# Reading a minibinder interface on an HTH marR-type domain

An arginine on the first long helix of this target is the residue to watch. It carries a positive charge, and several side chains of the binder gather around it, so it tests polarity, charge and shape together. The target is an HTH marR-type domain-containing protein, and the binder is a minibinder of 89 residues. The structures and the verdicts below are all computed, from a model's scoring of the interface; nothing here is measured.

The target sequence: MSLTSAATLATLARTGPRRITDLAAVEGVTQPAMTALVRVMEESGLVERRGDPSDKRVTLVCLTEAGASYVRTRHQAGVHAFERLIGELTGDEVEALAAALPALKHLADLENQDRERPKQ

The starting design, our first template: SSKELAKVLEDSIEAEKEIDLKNIKDPKDRAIMKLAILEAALAVKEDPSEDGSMYAILTLQTVGEKLGLPQSEVNKAAKKLIEKVKKNN

Co-folded model of the target and the binder:
């Protein structure tokens, strides 16, 4: 499955039914490209199209039971784990960790350069 | 290894460029988004299957939405990150 299709399934799992035009915008693809992806996911039984009862001009893409199960099965614990762990840190700790990432990369780069140097 | 650490950190920092974090006024919230991107990178490195990709995507979409980030930027960052991390594995 393409990453765009996976992101679309994830969006539908978070938000519920969405218009093809909305899905195309959030994925940064053209409407014809999203229509093609939706057709493939529909043929695989992961999504279905429904008319909006209040506006027949609107087509909504919905997860099927199989599509919802697909997302749930592949992601049973993870998003909540990150949010729980970050929630246990102070704001100062969160900022310090994020600020340290470029310095950690620089340190790792320096260590790699040192290993490549000839030694006596 | 320090080479693997450098690559994961590089992939995470490059993915940040797809998102305009200045739209988040609280520096703590900007830091949270940076750590979410790193978490997604580590998750894909640990599990390059579709399960790891789905976890990374859901994490970034969920955190980005809570922080008011445009989902188009979040999804672009997620796809770039996952492609790069898998290529480096």
């Amino acid at each position: 499955m393409s990453l765009t299709s996976a992101a679309t399934l994830a969006t539908l799992a978070r938000t519920g039914p969405r218009r093809i035009t909305d899905l195309a915008a959030v994925e940064g693809v053209t409407q014809p490209a999203m229509t093609a992806l939706v057709r493939v996911m529909e043929e695989s039984g992961l999504v279905e199209r429904r008319g909006d009862p209040s506006d027949k001009r609107v087509t909504l893409v919905c997860l099927t039971e199989a599509g919802a199960s697909y997302v749930r099965t592949r992601h049973q614990a993870g998003v909540h784990a990150f949010e729980r762990l970050i929630g246990e840190l102070t704001g100062d700790e969160v900022e310090a960790l994020a600020a340290a990432l470029p310095a950690l990369k620089h340190l790792a780069d320096l260590e790699n350069q040192d290993r490549e140097r000839p030694k006596q | 290894s320090s080479k693997e650490l450098a690559k994961v950190l590089e992939d995470s920092i490059e993915a940040e460029k797809e998102i305009d974090l200045k739209n988040i006024k609280d520096p703590k919230d900007r830091a949270i988004m940076k750590l979410a991107i790193l978490e997604a990178a580590l998750a894909v490195k640990e599990d390059p299957s579709e399960d790891g990709s789905m976890y990374a995507i859901l994490t970034l979409q969920t955190v980005g939405e809570k922080l008011g980030l445009p989902q188009s930027e979040v999804n672009k960052a997620a796809k770039k990150l996952i492609e790069k991390v898998k290529k480096n594995n």

That arginine is Arg14. In the starting model, Gln61 and Gln71 of the binder hydrogen-bond to it, and Glu65 forms a salt bridge with it. Elsewhere, helices 1 and 2 of the binder lie along nonpolar target residues such as Phe82, Val94 and Leu101. Each candidate below changes the current template, and takes its place only if it is predicted to be better.

## Helices 2 and 3 against the target's helices

What happens if Leu35, on binder helix 2, becomes threonine, L35T? The candidate underperforms the template in silico, so the template stays. Leu35 packs on the target's Phe82, Val94, Leu97 and Ala98, while Thr35 keeps only Phe82. A shorter, more polar side chain probably fills this nonpolar pocket less well.

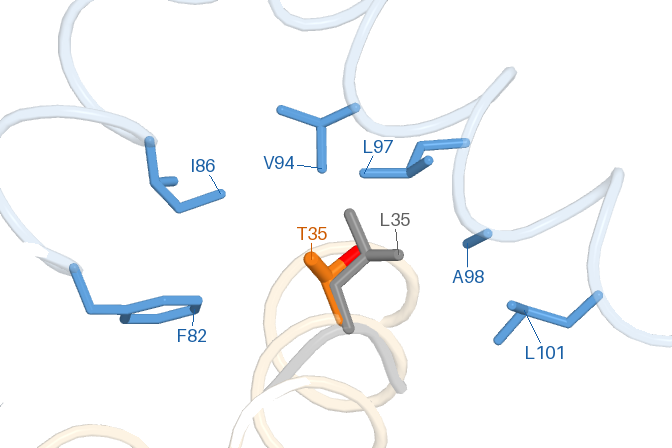
L35T in close-up, with the old side chain gray, the new one orange and target residues including Phe82, Val94, Leu97 and Ala98 blue. In every panel, a dashed line is a polar contact in that particular model; only those that persist from model to model count as bonds in the text.

Can two neighbors on helix 3 change together, Y55F and I57M? By the score this candidate is level with the template, which is kept. Phe55 still packs on Gly78 and adds His75 and Val79. Met57 keeps Ala7 but loses Ala6, and binder Asn75 loses its hydrogen bond to the backbone of Val26. Gains and losses may offset each other, though the pair cannot be separated.

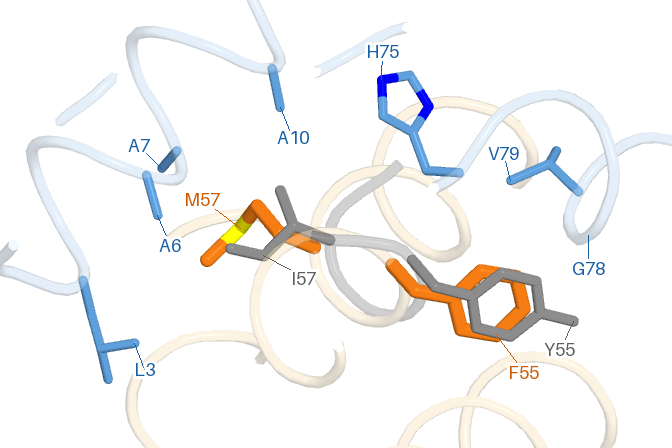
I57M and Y55F in close-up, with target residues including Ala6, Ala7, His75, Gly78 and Val79.

How does the site take a charge at position 54 of helix 3, in M54E, alongside E83Q on helix 4? The pair is computed to be unfavorable, and the template holds. Met54 packs on Ala6, Tyr70, Val71 and Arg74. Glu54 gains hydrogen bonds to Tyr70 and His75 but gives up Val71 and Arg74, while Gln83 still packs on Leu3, as Glu83 does. One inference is that a charged side chain suits this partly nonpolar spot less than methionine, but E83Q was not tested apart.

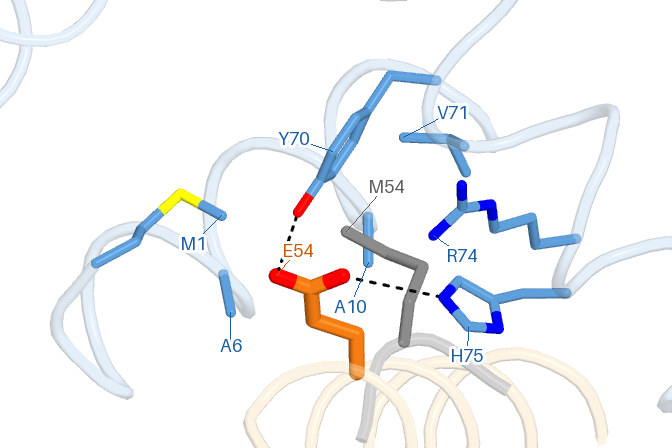
M54E in close-up, with target residues including Ala6, Tyr70, Val71, Arg74 and His75.

What if Lys28 on helix 2 becomes asparagine, K28N, while Gln61 on helix 3 becomes leucine, Q61L? The candidate is inferior by the score and is set aside. Asn28 gains a side-chain hydrogen bond to the backbone of Gly91, a backbone hydrogen bond to Glu95 and packing on Glu95. Gln61 hydrogen-bonds to the backbone of Ala7 and Thr11 and to the side chains of Thr11 and Arg14; Leu61 only packs on Arg14. The likelier cost is that leucine cannot form those hydrogen bonds, though two edits are in play.

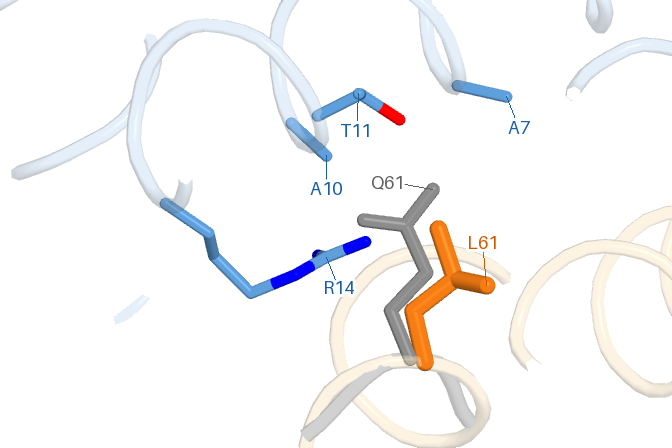
Q61L in close-up, with the target's Ala7, Ala10, Thr11 and Arg14.

## The Asn112 end and the His75 surface

Does position 3, on helix 1, need its lysine, or will glutamine serve, as in K3Q? The two are computed to be about equal, and the template is unchanged. The backbone of Lys3 hydrogen-bonds to Asn112; Gln3 packs on Asn112 instead. That modest exchange fits a level result.

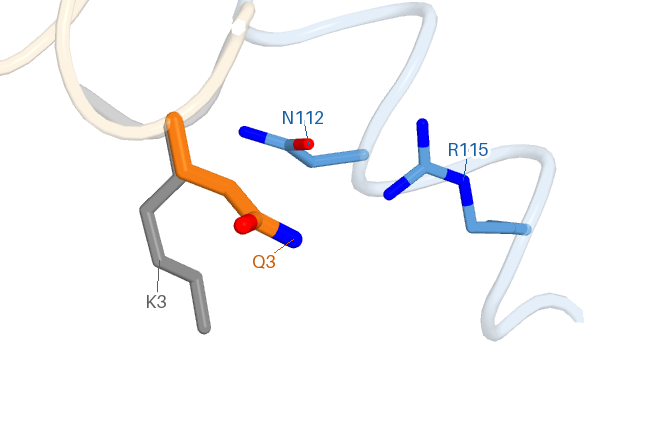
K3Q in close-up, with the target's Asn112 and Arg115.

What do a larger residue on helix 2 and a smaller one on helix 3 do together, in A31V and L58S? They underperform in silico, and the template remains. Val31 packs on Ala98 rather than on Val94 and Glu95. Ser58 hydrogen-bonds to His75 and packs on it, but loses Ala10 and Val71, which Leu58 covers. Leu35 also loses Phe82 and Val94. Serine is probably too small and polar to replace leucine here, but the pair leaves the blame shared.

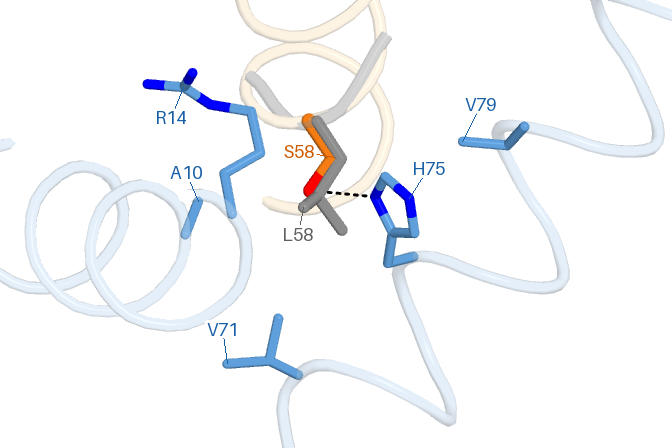
L58S in close-up, with target residues including Ala10, Val71 and His75.

Will position 3 accept proline, K3P, with E39T on helix 2? This candidate is computed to be unfavorable, so nothing is carried forward. Pro3 packs on Asn112 without the backbone hydrogen bond, and Thr39 still packs on Phe82, as Glu39 does. K3Q lost the same hydrogen bond at no predicted cost, so the contacts do not explain this result.

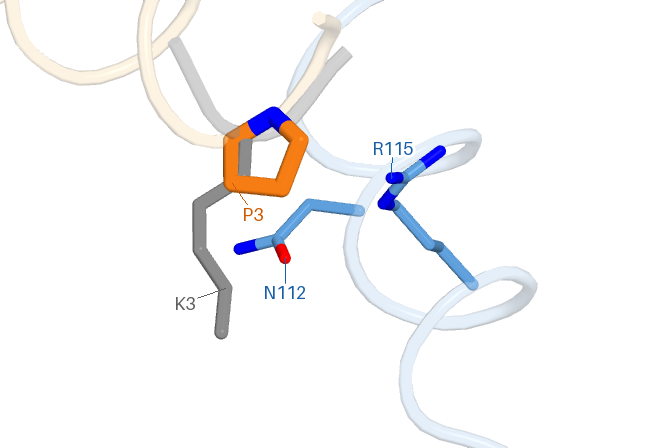
K3P in close-up, with the target's Asn112 and Arg115.

## Around Arg14 and along Val94

What does a negative charge do near Arg14, when Q71E on helix 4 is joined by Y55F on helix 3? The candidate outperforms the template in silico and becomes the new template, with both replacements. Gln71 hydrogen-bonds to Arg14; Glu71 forms salt bridges with Arg14 and Arg18 and packs on Val26. Phe55 keeps Gly78 and adds Val79. A negative charge between two arginines is a plausible source of the gain, although Y55F came with it.

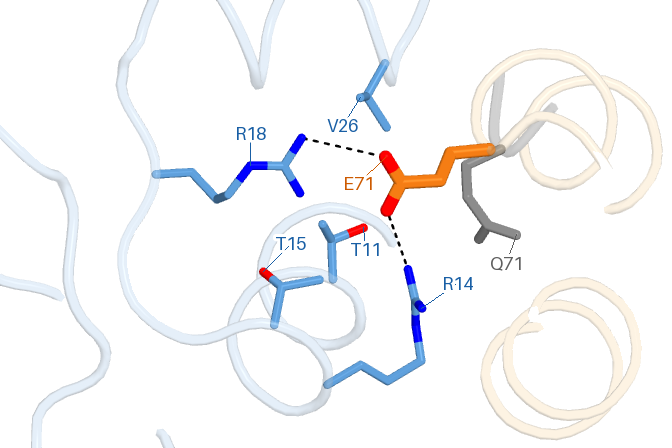
Q71E in close-up, with target residues including Arg14, Arg18 and Val26.

Is there room for bulk on helices 1 and 2, with A6I and A31Y? The candidate is far inferior by the score, and the template stands. Yet Ile6 packs on Ala108 as Ala6 does, and Tyr31 keeps Val94 and Glu95 while adding Ala98. Ser2 loses its contacts with Ala108, Glu111 and Asn112. The larger side chains may crowd the interface, but the contact list does not show it.

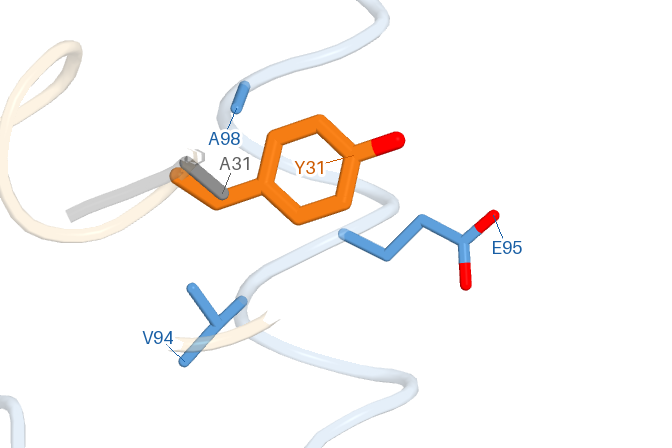
A31Y in close-up, with the target's Val94, Glu95 and Ala98.

Can two leucines be trimmed at once, L9A on helix 1 and L35V on helix 2? The score puts this candidate on a par with the template, which stays. Ala9 keeps Leu101 but loses Leu104 and Lys105. Val35 loses Val94, keeps Leu97 and Ala98, and gains Phe82 and Ile86. Ser2 loses the same contacts as in the previous candidate, so that loss alone is a poor explanation for the large drop there. Valine, still nonpolar, seems a gentler change at 35 than threonine.

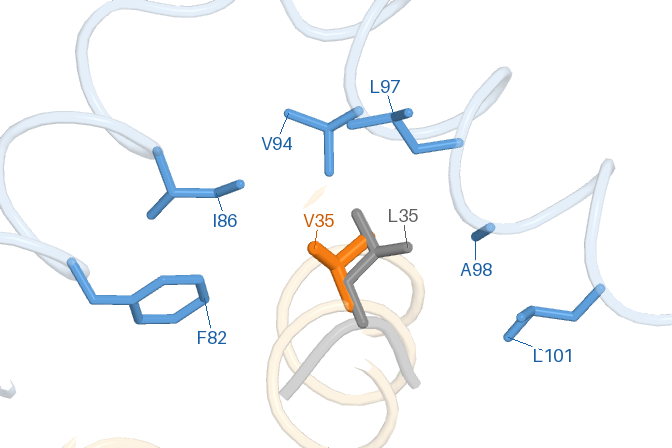
L35V in close-up, with target residues including Phe82, Ile86, Leu97 and Ala98.

What follows from moving a positive charge, with K22S in a loop and S72K on helix 4? Almost nothing: the candidate matches the template by the score and is not adopted. Neither Lys22 nor Ser22 holds a steady target contact, and Lys72 packs on Val26 just as Ser72 does. Unchanged contacts agree with an unchanged prediction.

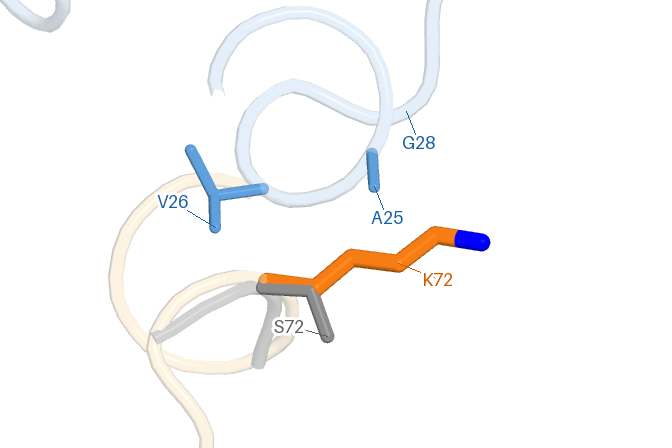
S72K in close-up, with the target's Ala25, Val26 and Gly28.

## Lys105, Arg14 and the Met1 edge

How does the target's Lys105 respond to a reversed charge on helix 1, E10K, paired with E39A on helix 2? The pair is computed to be unfavorable, and the template is kept. Lys10 still packs on Lys105, and Ala39 still packs on Phe82. Setting one positive charge against another is a reasonable suspect, but E39A may contribute too.

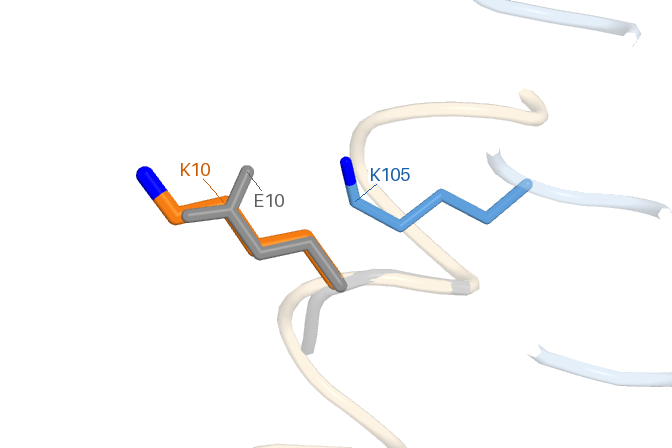
E10K in close-up, with the target's Lys105.

Is the salt bridge from Glu65, on helix 3, essential, or can threonine stand in, as in E65T? The score hardly separates the two, and the template stays. Thr65 packs on Arg14 but loses the salt bridge. Glu71 still supplies a negative charge to Arg14, which may be why the loss costs so little.

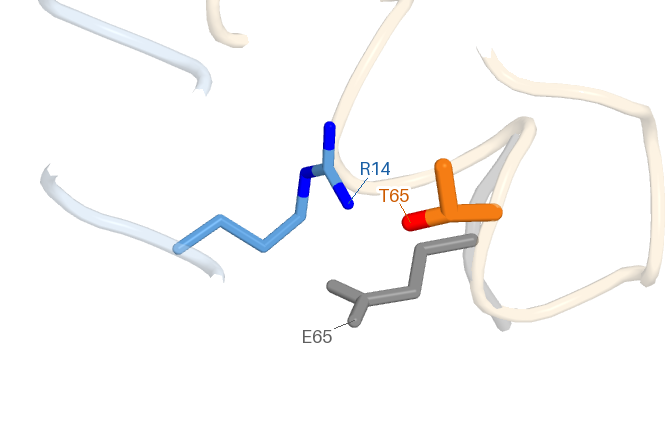
E65T in close-up, with the target's Arg14.

If Arg14 is positive, should Gln61 become glutamate, Q61E? This candidate underperforms by a wide margin in silico, so the template is unchanged. Glu61 does form a salt bridge with Arg14, but it loses the hydrogen bonds to Ala7 and Thr11 and the packing on Ala10. It also brings its negative charge close to the target's Glu27. One attraction probably does not repay those losses and that repulsion.

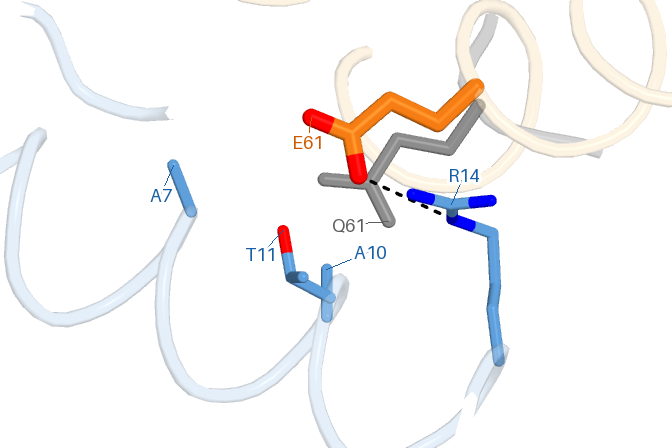
Q61E in close-up, with the target's Ala7, Ala10, Thr11 and Arg14.

What if helix 2 loses a methyl group, A31G, while helix 3 gains an aromatic ring, E65Y? The result is inferior by the score, and the template remains. Gly31 just grazes Val94 and Ala98 and no longer meets Glu95. Tyr65 packs on Arg14 without a salt bridge. Since E65T lost that salt bridge without a predicted penalty, glycine's small size may matter more, but the pair does not prove it.

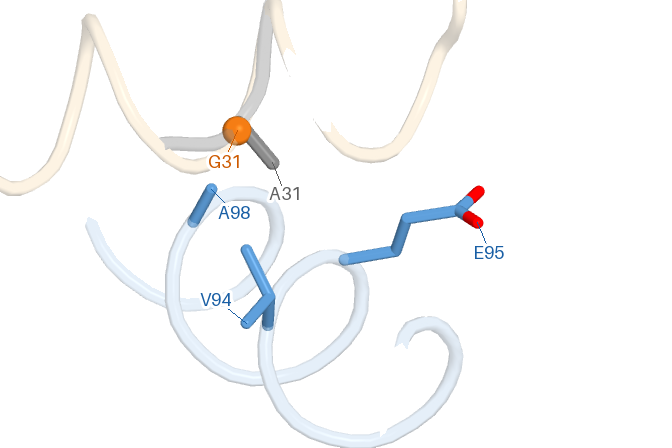
A31G in close-up, with the target's Val94, Glu95 and Ala98.

Can Glu50 on helix 3 switch its charge, E50R? The switch is computed to be unfavorable, and the template holds. Glu50 hydrogen-bonds to the backbone of Met1, whereas Arg50 makes only slight contact with Met1 and Tyr70. The lost hydrogen bond is the likeliest reason.

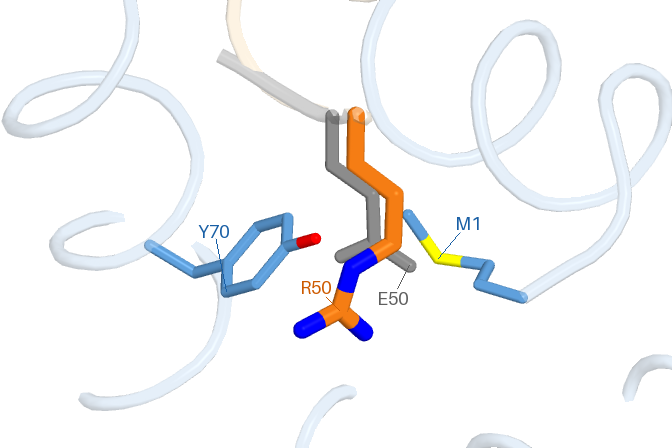
E50R in close-up, with the target's Met1 and Tyr70.

## Asn112, His75 and the Gln61 site

What does a negative charge do at position 3, in K3E? It is superior by the score, and K3E joins the template. The backbone hydrogen bond to Asn112 persists, and the new side chain makes no listed contact of its own. Asp51, on helix 3, gains a hydrogen bond to His75. The contacts explain the gain only in part; the target's nearby Arg115 may favor a negative charge.

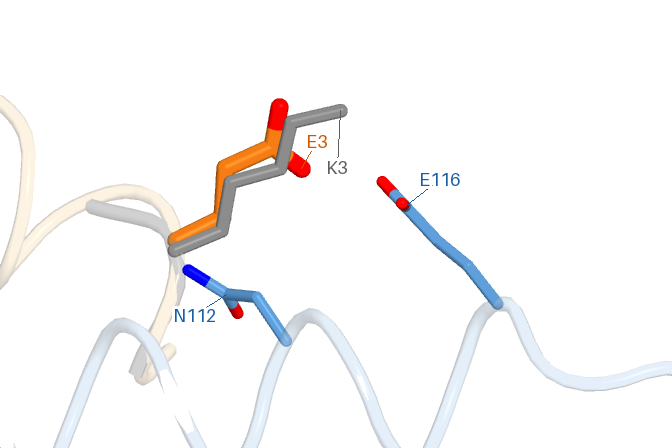
K3E in close-up, with the target's Asn112 and Glu116.

Do aromatic rings suit positions 10 and 51, in E10Y and D51F? Together they fall far below the template in silico, and are dropped. Tyr10 still packs on Lys105. Asp51 has a salt bridge with Arg74 and hydrogen bonds to His75; Phe51 merely packs on Arg74. An uncharged ring cannot replace that salt bridge, which probably accounts for part of the fall.

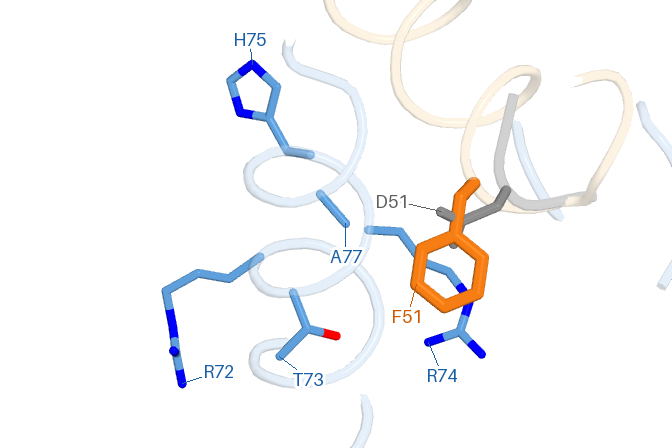
D51F in close-up, with target residues including Arg74 and His75.

Could Gln61 give way to a ring instead, Q61F? The candidate is computed to be strongly unfavorable, and the template survives. Phe61 packs on Ala7 and Ala10 but loses every hydrogen bond that Gln61 makes to Ala7, Thr11 and Arg14. Asp51 also loses its side-chain hydrogen bond to His75. Nonpolar contact seems a poor substitute for the polar network.

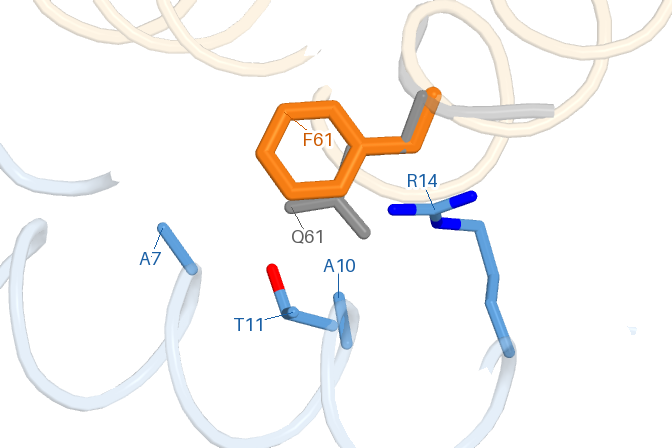
Q61F in close-up, with the target's Ala7, Ala10, Thr11 and Arg14.

## The whole interface

The best design by prediction is therefore the start with K3E, Y55F and Q71E: SSEELAKVLEDSIEAEKEIDLKNIKDPKDRAIMKLAILEAALAVKEDPSEDGSMFAILTLQTVGEKLGLPESEVNKAAKKLIEKVKKNN

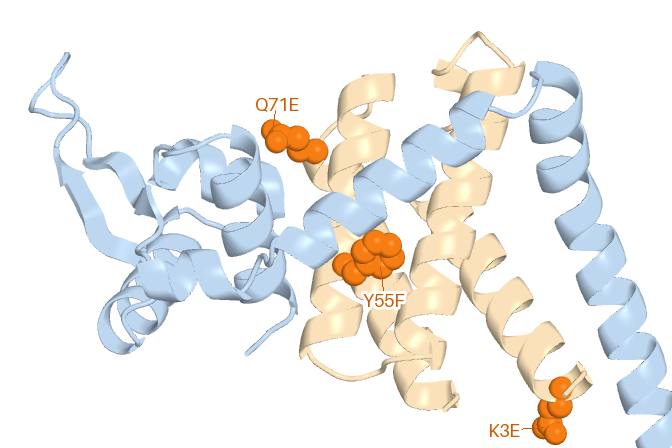
The whole final complex, with the target pale blue, the binder pale orange and the side chains that differ from the start shown as orange spheres.

What, then, does this target want from a binder? Above all, the predictions favor glutamine at position 61, whose hydrogen bonds to Ala7, Thr11 and Arg14 are not replaced by leucine, glutamate or phenylalanine. Leucine was tried only alongside another edit, but the other two were tried alone.

Near Arg14 and Arg18, a negative side chain at 71 looks favorable, though it arrived with Y55F. With Glu71 present, position 65 appears tolerant. At the edges, the predictions favor glutamate at 50, to hold the backbone of Met1, and at 3, near Asn112. Aspartate at 51 suits Arg74 and His75, though its replacement was tested only in a pair.

Along helix 2, position 35 wants a nonpolar side chain: threonine is predicted to be worse, while valine held level in a pair. Alanine at 31 is the safest choice, since valine, tyrosine and glycine all appeared in weaker pairs. Similar caution favors methionine at 54 and leucine at 58.

The things to avoid are a lost hydrogen bond at 50 or 61, a polar side chain in the pocket at 35 and, more tentatively, a positive charge facing Lys105. A new contact is not a gain in itself; what it displaces matters as much.